# Engineering a Minibinder Against a PqqD Family Protein

The starting design is a helical minibinder of 93 residues that lays its first helix against strands and loops of its target, a PqqD family protein.

Target sequence: MRIKEGFTLLNVCGESIVVAEGETNIDFNNILSLSESACFLWENIKDKDFTVDTLASLLTNEYEVTYEVAKNDAQVFINHLQDMKIII

Starting design: SKMATYDFMKNLVLRVLLAAQTGDQDIFEERAAIVKQNLKDNPDVPEDVYNELVSVIDEYVEKAKTVKPEDHDALVEAFKDRLFSAIENYRDN

Predicted starting complex, target first:
């Protein structure tokens, strides 16, 4: 899996959001709010091919969680990205 | 559910805050109108919460017309605080 071109992470008043950004316009109808751990994942994989296991390993290396919890959280993150059509 | 309604409102609040943050009054007014309509169109949004959010949006759209450039960031921060106070009060009560 890989993040599509044209998505960027912005800060809106202390909230982290992912938006689709064209040359002149932000797609205000398609934004995704990211938690702190989701921002960590985004920054580590935005330019890479990744799998659920890639994300789970990143989470277990950064946070004190089991691999089973990390894999479930990674799958939830992937599902949100798929629903928003952010990944290929 | 109440959590689903909160998430819906938070998403709309973030959209209008992003528009306000641009400093472009035309973008802010356009997106404010769309957000107010989307809040109105969702029957799960309570009428009192809708009225509060619309009142706050209208107030800050008006204030933004005459805000000095050096005060713009403070205006947007105050706008955020008012909007998040309303939706968090709904979530917590």
């Amino acid at each position: 899996m890989r993040i599509k071109e044209g998505f960027t992470l912005l800060n809106v008043c202390g909230e982290s959001i992912v938006v689709a950004e064209g040359e002149t316009n932000i797609d205000f109808n398609n934004i995704l709010s990211l938690s702190e751990s989701a921002c960590f994942l985004w920054e580590n994989i935005k330019d890479k091919d990744f799998t659920v296991d890639t994300l789970a390993s990143l989470l277990t290396n950064e946070y004190e969680v089991t691999y089973e919890v990390a894999k479930n959280d990674a799958q939830v993150f992937i599902n949100h990205l798929q629903d928003m059509k952010i990944i290929i | 559910s109440k959590m689903a309604t909160y998430d819906f409102m938070k998403n709309l609040v973030l959209r209008v805050l992003l528009a306000a943050q641009t400093g472009d009054q035309d973008i802010f007014e356009e997106r404010a109108a769309i957000v107010k309509q989307n809040l109105k169109d969702n029957p799960d949004v309570p009428e009192d919460v809708y009225n509060e959010l619309v009142s706050v949006i209208d107030e800050y759209v008006e204030k933004a017309k005459t805000v000095k450039p050096e005060d713009h960031d403070a205006l947007v921060e105050a706008f955020k605080d008012r909007l998040f106070s309303a939706i968090e009060n709904y979530r917590d009560n």

On binder helix 1, Lys10 forms a salt bridge with target Glu15, while Leu14, Arg15, Leu18, Ala19 and Gln21 continue the contact face. Ile27 and Arg31 of helix 2 help enclose target Phe28, and Lys80 of helix 4 rests against target Cys13. All structures and binding changes described here are computational predictions, not observations.

## Step 1: Arg15Met, Ile27Met and Lys80Ile

Binder Arg15 hydrogen-bonds to the backbone of target Phe28 and Asn29, Ile27 touches target Phe28, and Lys80 touches target Cys13. Compared with the starting design, the binder carrying all three replacements shows a predicted loss of affinity and is set aside. No reliable pose emerges. Methionine cannot supply arginine's hydrogen bonds, but any of the replacements could be responsible.

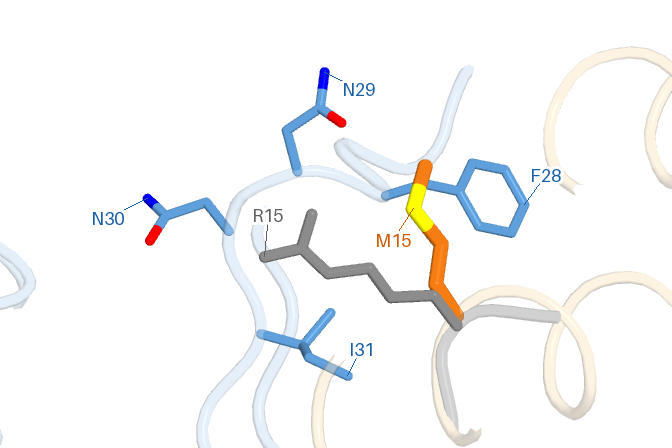
Arg15Met laid onto the earlier pose near target Phe28, Asn29 and Ile31, with the old side chain gray, the new one orange and target residues blue. Each close-up shows one of several predicted models, with close polar atoms joined by dashes; the text counts only contacts that most of the models share.

## Step 2: Lys10Tyr

Tyrosine replaces the binder lysine that pairs with target Glu15. The computed verdict is a loss, and Lys10 stays. The variant's placement is uncertain, though giving up the charge pair may be costly in this sequence context.

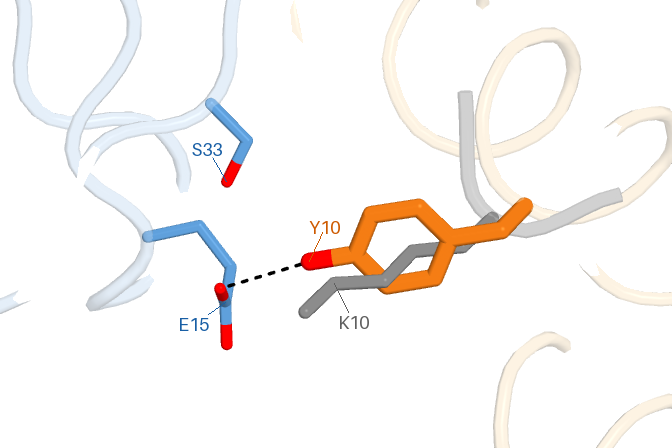
Lys10Tyr beside target Glu15 and Ser33.

## Step 3: Leu14Val, Arg15Ala and Leu18Ile

On helix 1, Leu14 meets target Glu15, Arg15 holds the target's Phe28 loop, and Leu18 lies against target Val12 and Phe28. In the triple variant, predicted recognition is poorer, and the replacements are dropped. There is no dependable structure to inspect. Alanine removes hydrogen bonding, and the two β-branched residues suit a helix less well than leucine, but these possible costs cannot be separated.

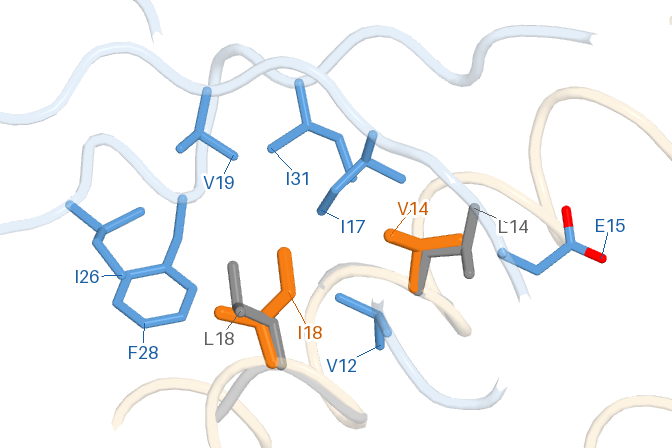
Leu18Ile and Leu14Val laid onto the earlier pose near target Val12, Glu15, Ile17 and Phe28.

## Step 4: Asn11Ile

Binder Asn11, on helix 1, only grazes target Ile31. Placed in the starting design, Asn11Ile shifts modelled binding unfavorably and is not kept. The binding mode is unresolved, and so slight an original contact does not explain the loss.

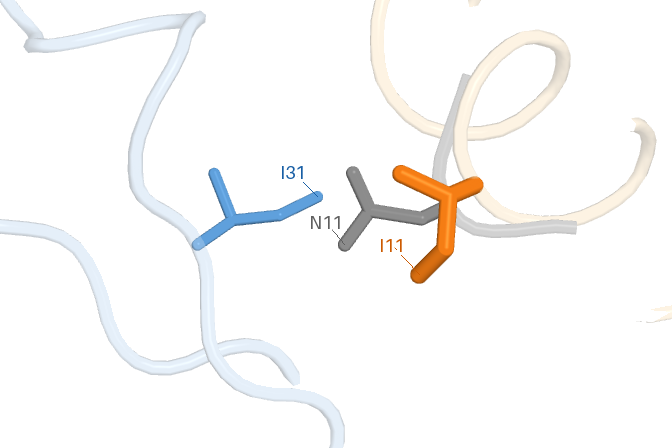
Asn11Ile beside target Ile31.

## Step 5: Phe84Lys

Binder Phe84, on helix 4, brushes target Glu15. Relative to the starting design, Phe84Lys is predicted to make a poorer binder, so phenylalanine remains. Lysine might seem a natural partner for glutamate, but no trustworthy pose supports such a pairing. The aromatic ring may help hold the binder's helices together.

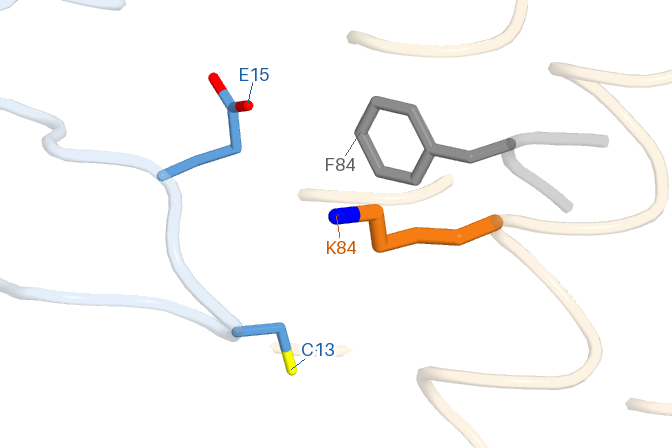
Phe84Lys near target Cys13 and Glu15.

## Step 6: Arg15Gln

Binder Arg15 bonds to the backbone of target Phe28 and Asn29 and also leans on target Ile31. Compared with the starting design, the binder carrying Arg15Gln shows a predicted gain in affinity and becomes the best design so far.

Gln15 gives up target Asn29 but keeps the backbone bond to Phe28 and the packing against Phe28 and Ile31. A shorter, neutral hydrogen-bond donor probably serves this partly hydrophobic site at a lower cost in desolvation and side-chain freedom.

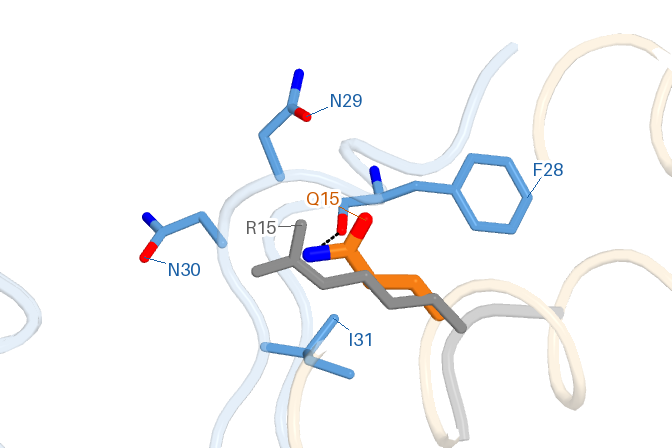
Arg15Gln beside target Phe28, Asn29 and Ile31.

## Step 7: Leu18Arg

Binder Leu18 now nestles among target Val12, Ile17 and Phe28. The computed verdict on Leu18Arg is a large loss, and leucine is retained. The variant cannot be placed with confidence, but a charged group is likely to be badly accommodated in this nonpolar patch.

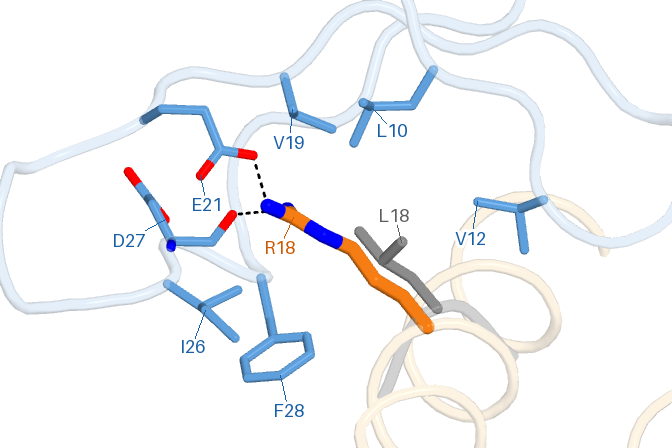
Leu18Arg among target Val12, Val19, Ile26 and Phe28.

## Step 8: Leu17Met

Binder Leu17, on helix 1, makes marginal contact with target Val12. In the Leu17Met variant, predicted recognition is essentially unchanged, and the replacement is not adopted. Methionine reaches target Cys13, while binder Gln21 loses its bond to the backbone of target Asn11. The two effects may cancel.

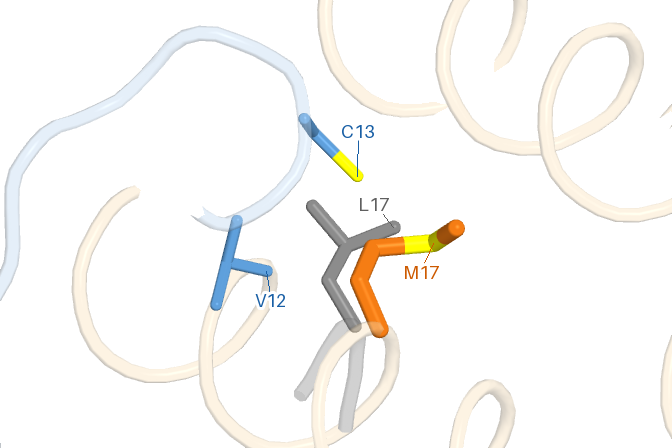
Leu17Met beside target Val12 and Cys13.

## Step 9: Gln21Asn

Binder Gln21 bonds to the backbone of target Asn11 and touches target Val12. Placed in the best design so far, Gln21Asn shifts modelled binding favorably and is carried forward.

The shorter amide keeps the Val12 contact but loses the bond. Elsewhere, binder Lys80 gains a salt bridge with target Glu15, and binder Leu17 settles against target Val12 as Leu18 leaves it. Binder Asn11 also loses a bond to the backbone of target Ile31. The benefit may come from this wider resettling more than from asparagine's own contacts.

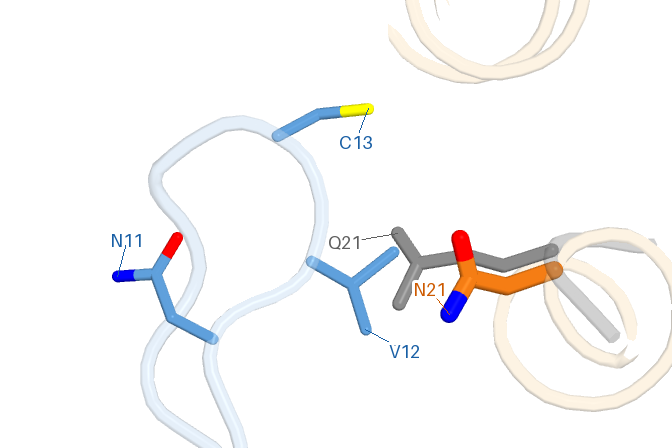
Gln21Asn near target Asn11, Val12 and Cys13.

## Step 10: Lys10Tyr, Asn21Gln and Lys80Gly

At this stage binder Lys10 only skims target Ser33, and Asn21 touches target Val12. Binder Lys80 bonds to the backbone of target Cys13 and pairs with target Glu15. Together, the three replacements are predicted to make a better binder, which becomes the best design so far.

Tyr10 hydrogen-bonds to target Glu15 and lies against both it and Ser33. Gln21 recovers its backbone bond to target Asn11. Gly80 scarcely reaches target Cys13, but binder Leu17 moves onto that residue, and Leu18 returns to target Val12.

Lys10Tyr alone is unfavorable in step 2, so context appears to matter. Perhaps removing Lys80 frees target Glu15 for tyrosine, although no single replacement can take the credit.

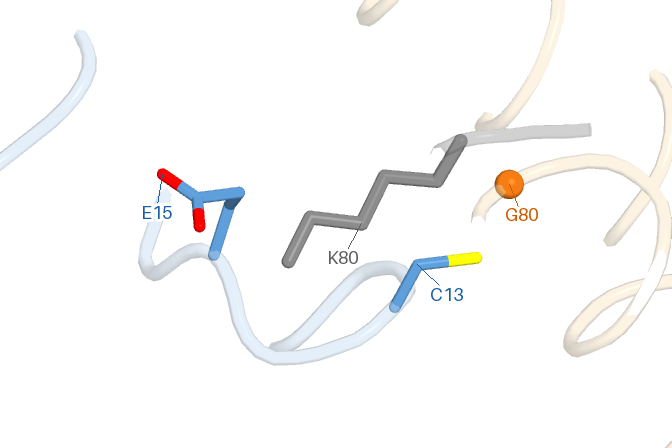
Lys80Gly near target Cys13 and Glu15.

## Step 11: Asn38Arg

Binder Asn38, on helix 2, has no lasting contact with the target. Compared with the best design so far, the binder carrying Asn38Arg shows about the same predicted affinity and is not kept. Arginine adds a hydrogen bond to target Asn29, which may do little more than replace bonds to water.

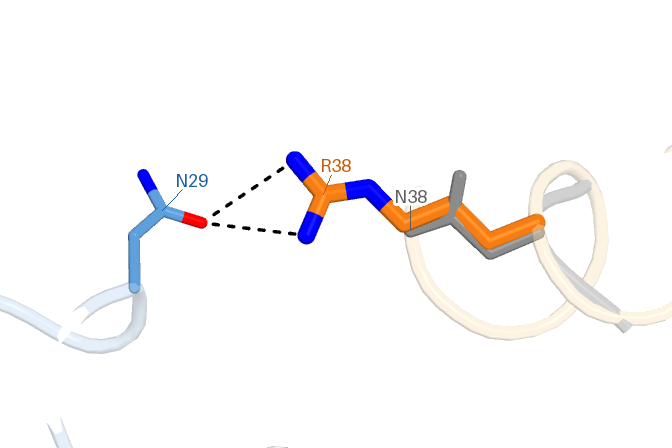
Asn38Arg beside target Asn29.

## Step 12: Asn11Asp

Binder Asn11 sits at the fringe of target Ile31. The computed verdict on Asn11Asp is neutral, and asparagine stays. Aspartate makes the same faint contact. Taken with step 4, this suggests that the position accepts a small polar residue more readily than a branched hydrophobic one.

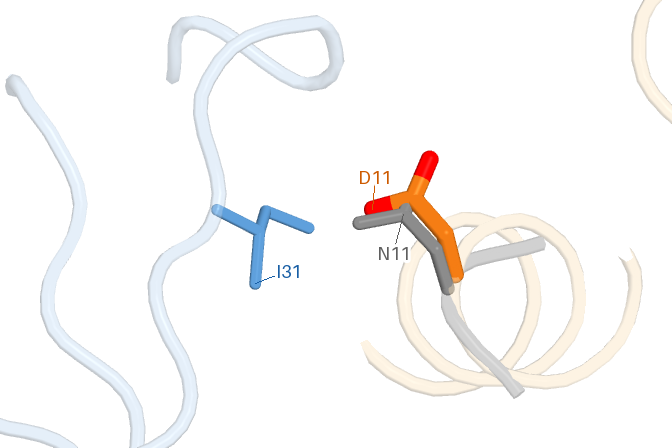
Asn11Asp beside target Ile31.

## Step 13: Glu88Asp

Binder Glu88, on helix 4, does not consistently reach the target. In the Glu88Asp variant, predicted recognition is intact but no better, so glutamate remains. Aspartate also stays clear of the target, and a conservative change here probably leaves the interface undisturbed.

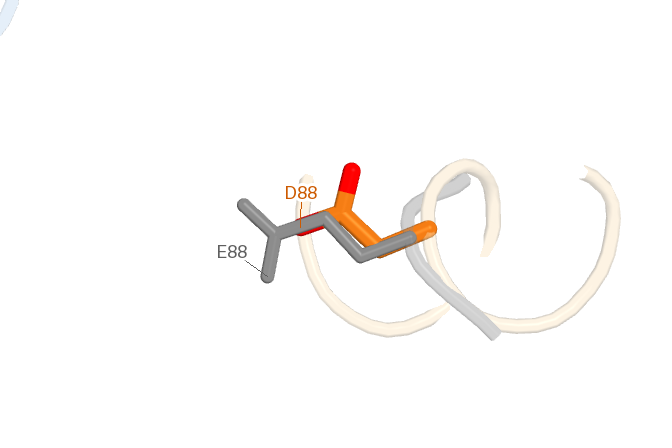
Glu88Asp, with no target residue close enough to be drawn.

## Step 14: Leu14Ala

Binder Leu14 lies across target Glu15 and Ile17. Placed in the best design so far, Leu14Ala sharply weakens modelled binding and is rejected. Alanine hardly reaches target Ile17 and Ile31. In addition, binder Gln15 loses contact with target Ile31, and binder Leu18 with target Ile17. Leucine's bulk apparently both covers the strand and supports its neighbors' packing.

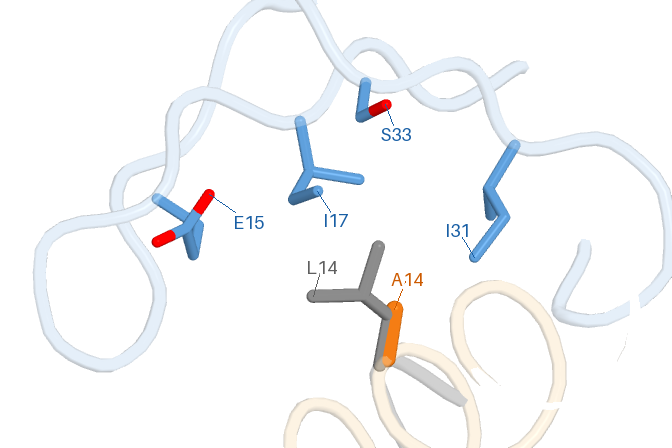
Leu14Ala among target Glu15, Ile17, Ile31 and Ser33.

## Step 15: Tyr10Lys, Gln21Arg and Tyr90Phe

Binder Tyr10 bonds to target Glu15 and Gln21 to the backbone of target Asn11, while Tyr90 on helix 4 makes no sustained contact. Relative to the best design so far, these replacements are predicted to make a poorer binder and are discarded.

Lys10 restores a salt bridge with target Glu15, Arg21 merely grazes target Leu10 and Val12, and Phe90 stays off the interface. The helix 1 leucines also shift their contacts. Losing the tyrosine ring and the backbone bond may outweigh the charge pair, but the effects are not isolated.

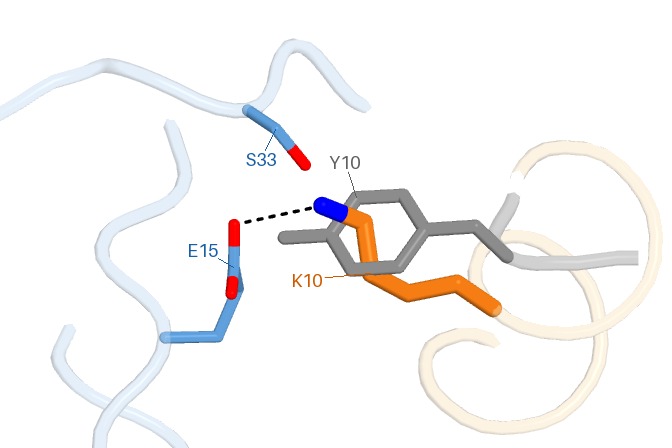
Tyr10Lys beside target Glu15 and Ser33.

## Step 16: Asp73Pro

Binder Asp73, on helix 4, has no stable partner on the target. The binder carrying Asp73Pro shows essentially no change in predicted affinity, and aspartate stays. Proline makes no lasting contact either. It may be tolerated because it falls early in the helix, where it disrupts least.

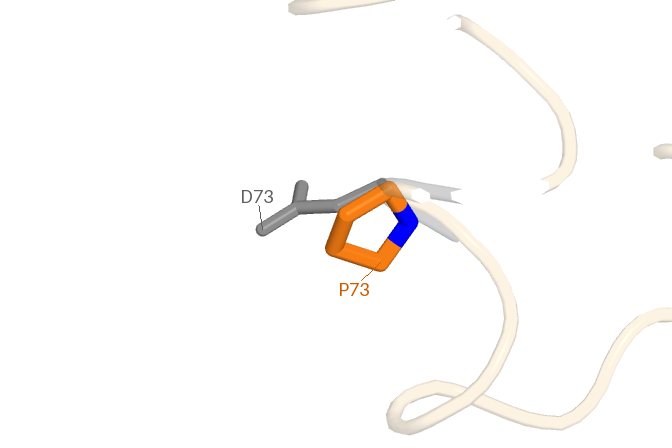
Asp73Pro, with no target residue near enough to be shown.

## What the target wants from a binder

The best design overall comes from step 10. It differs from the start by Lys10Tyr, Arg15Gln and Lys80Gly, has a confidently modelled interface, and is predicted to bind far better.

Final design: SKMATYDFMYNLVLQVLLAAQTGDQDIFEERAAIVKQNLKDNPDVPEDVYNELVSVIDEYVEKAKTVKPEDHDALVEAFGDRLFSAIENYRDN

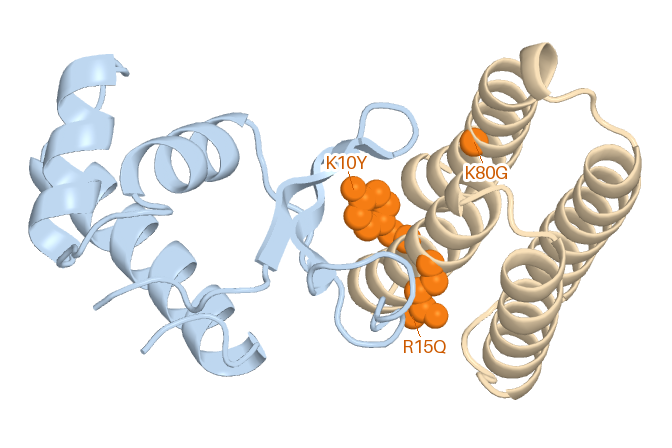
The final complex, with the target pale blue, the binder pale orange and side chains that differ from the start as orange spheres.

The predictions favor a hydrophobic center on helix 1, with binder Leu14 covering target Glu15 and Ile17, and Leu18 meeting target Val12, Ile17, Ile26 and Phe28. Around it, binder Ala19, Ile27 and Arg31 enclose target Phe28, Leu17 touches target Cys13, and Phe84 rests against target Glu15.

At the margins, they favor neutral polar side chains: glutamine at binder position 15 to bond with the target's loop backbone, and an amide at 21. Tyrosine at 10 is favored in combination with Gln21 and Gly80, though not as a lone change to the starting design.

Above all, the predictions argue against shrinking binder Leu14 to alanine or putting arginine's charge at 18. They also disfavor isoleucine at 11 and lysine at 84, and show no benefit from the peripheral replacements tried at 38, 73 and 88.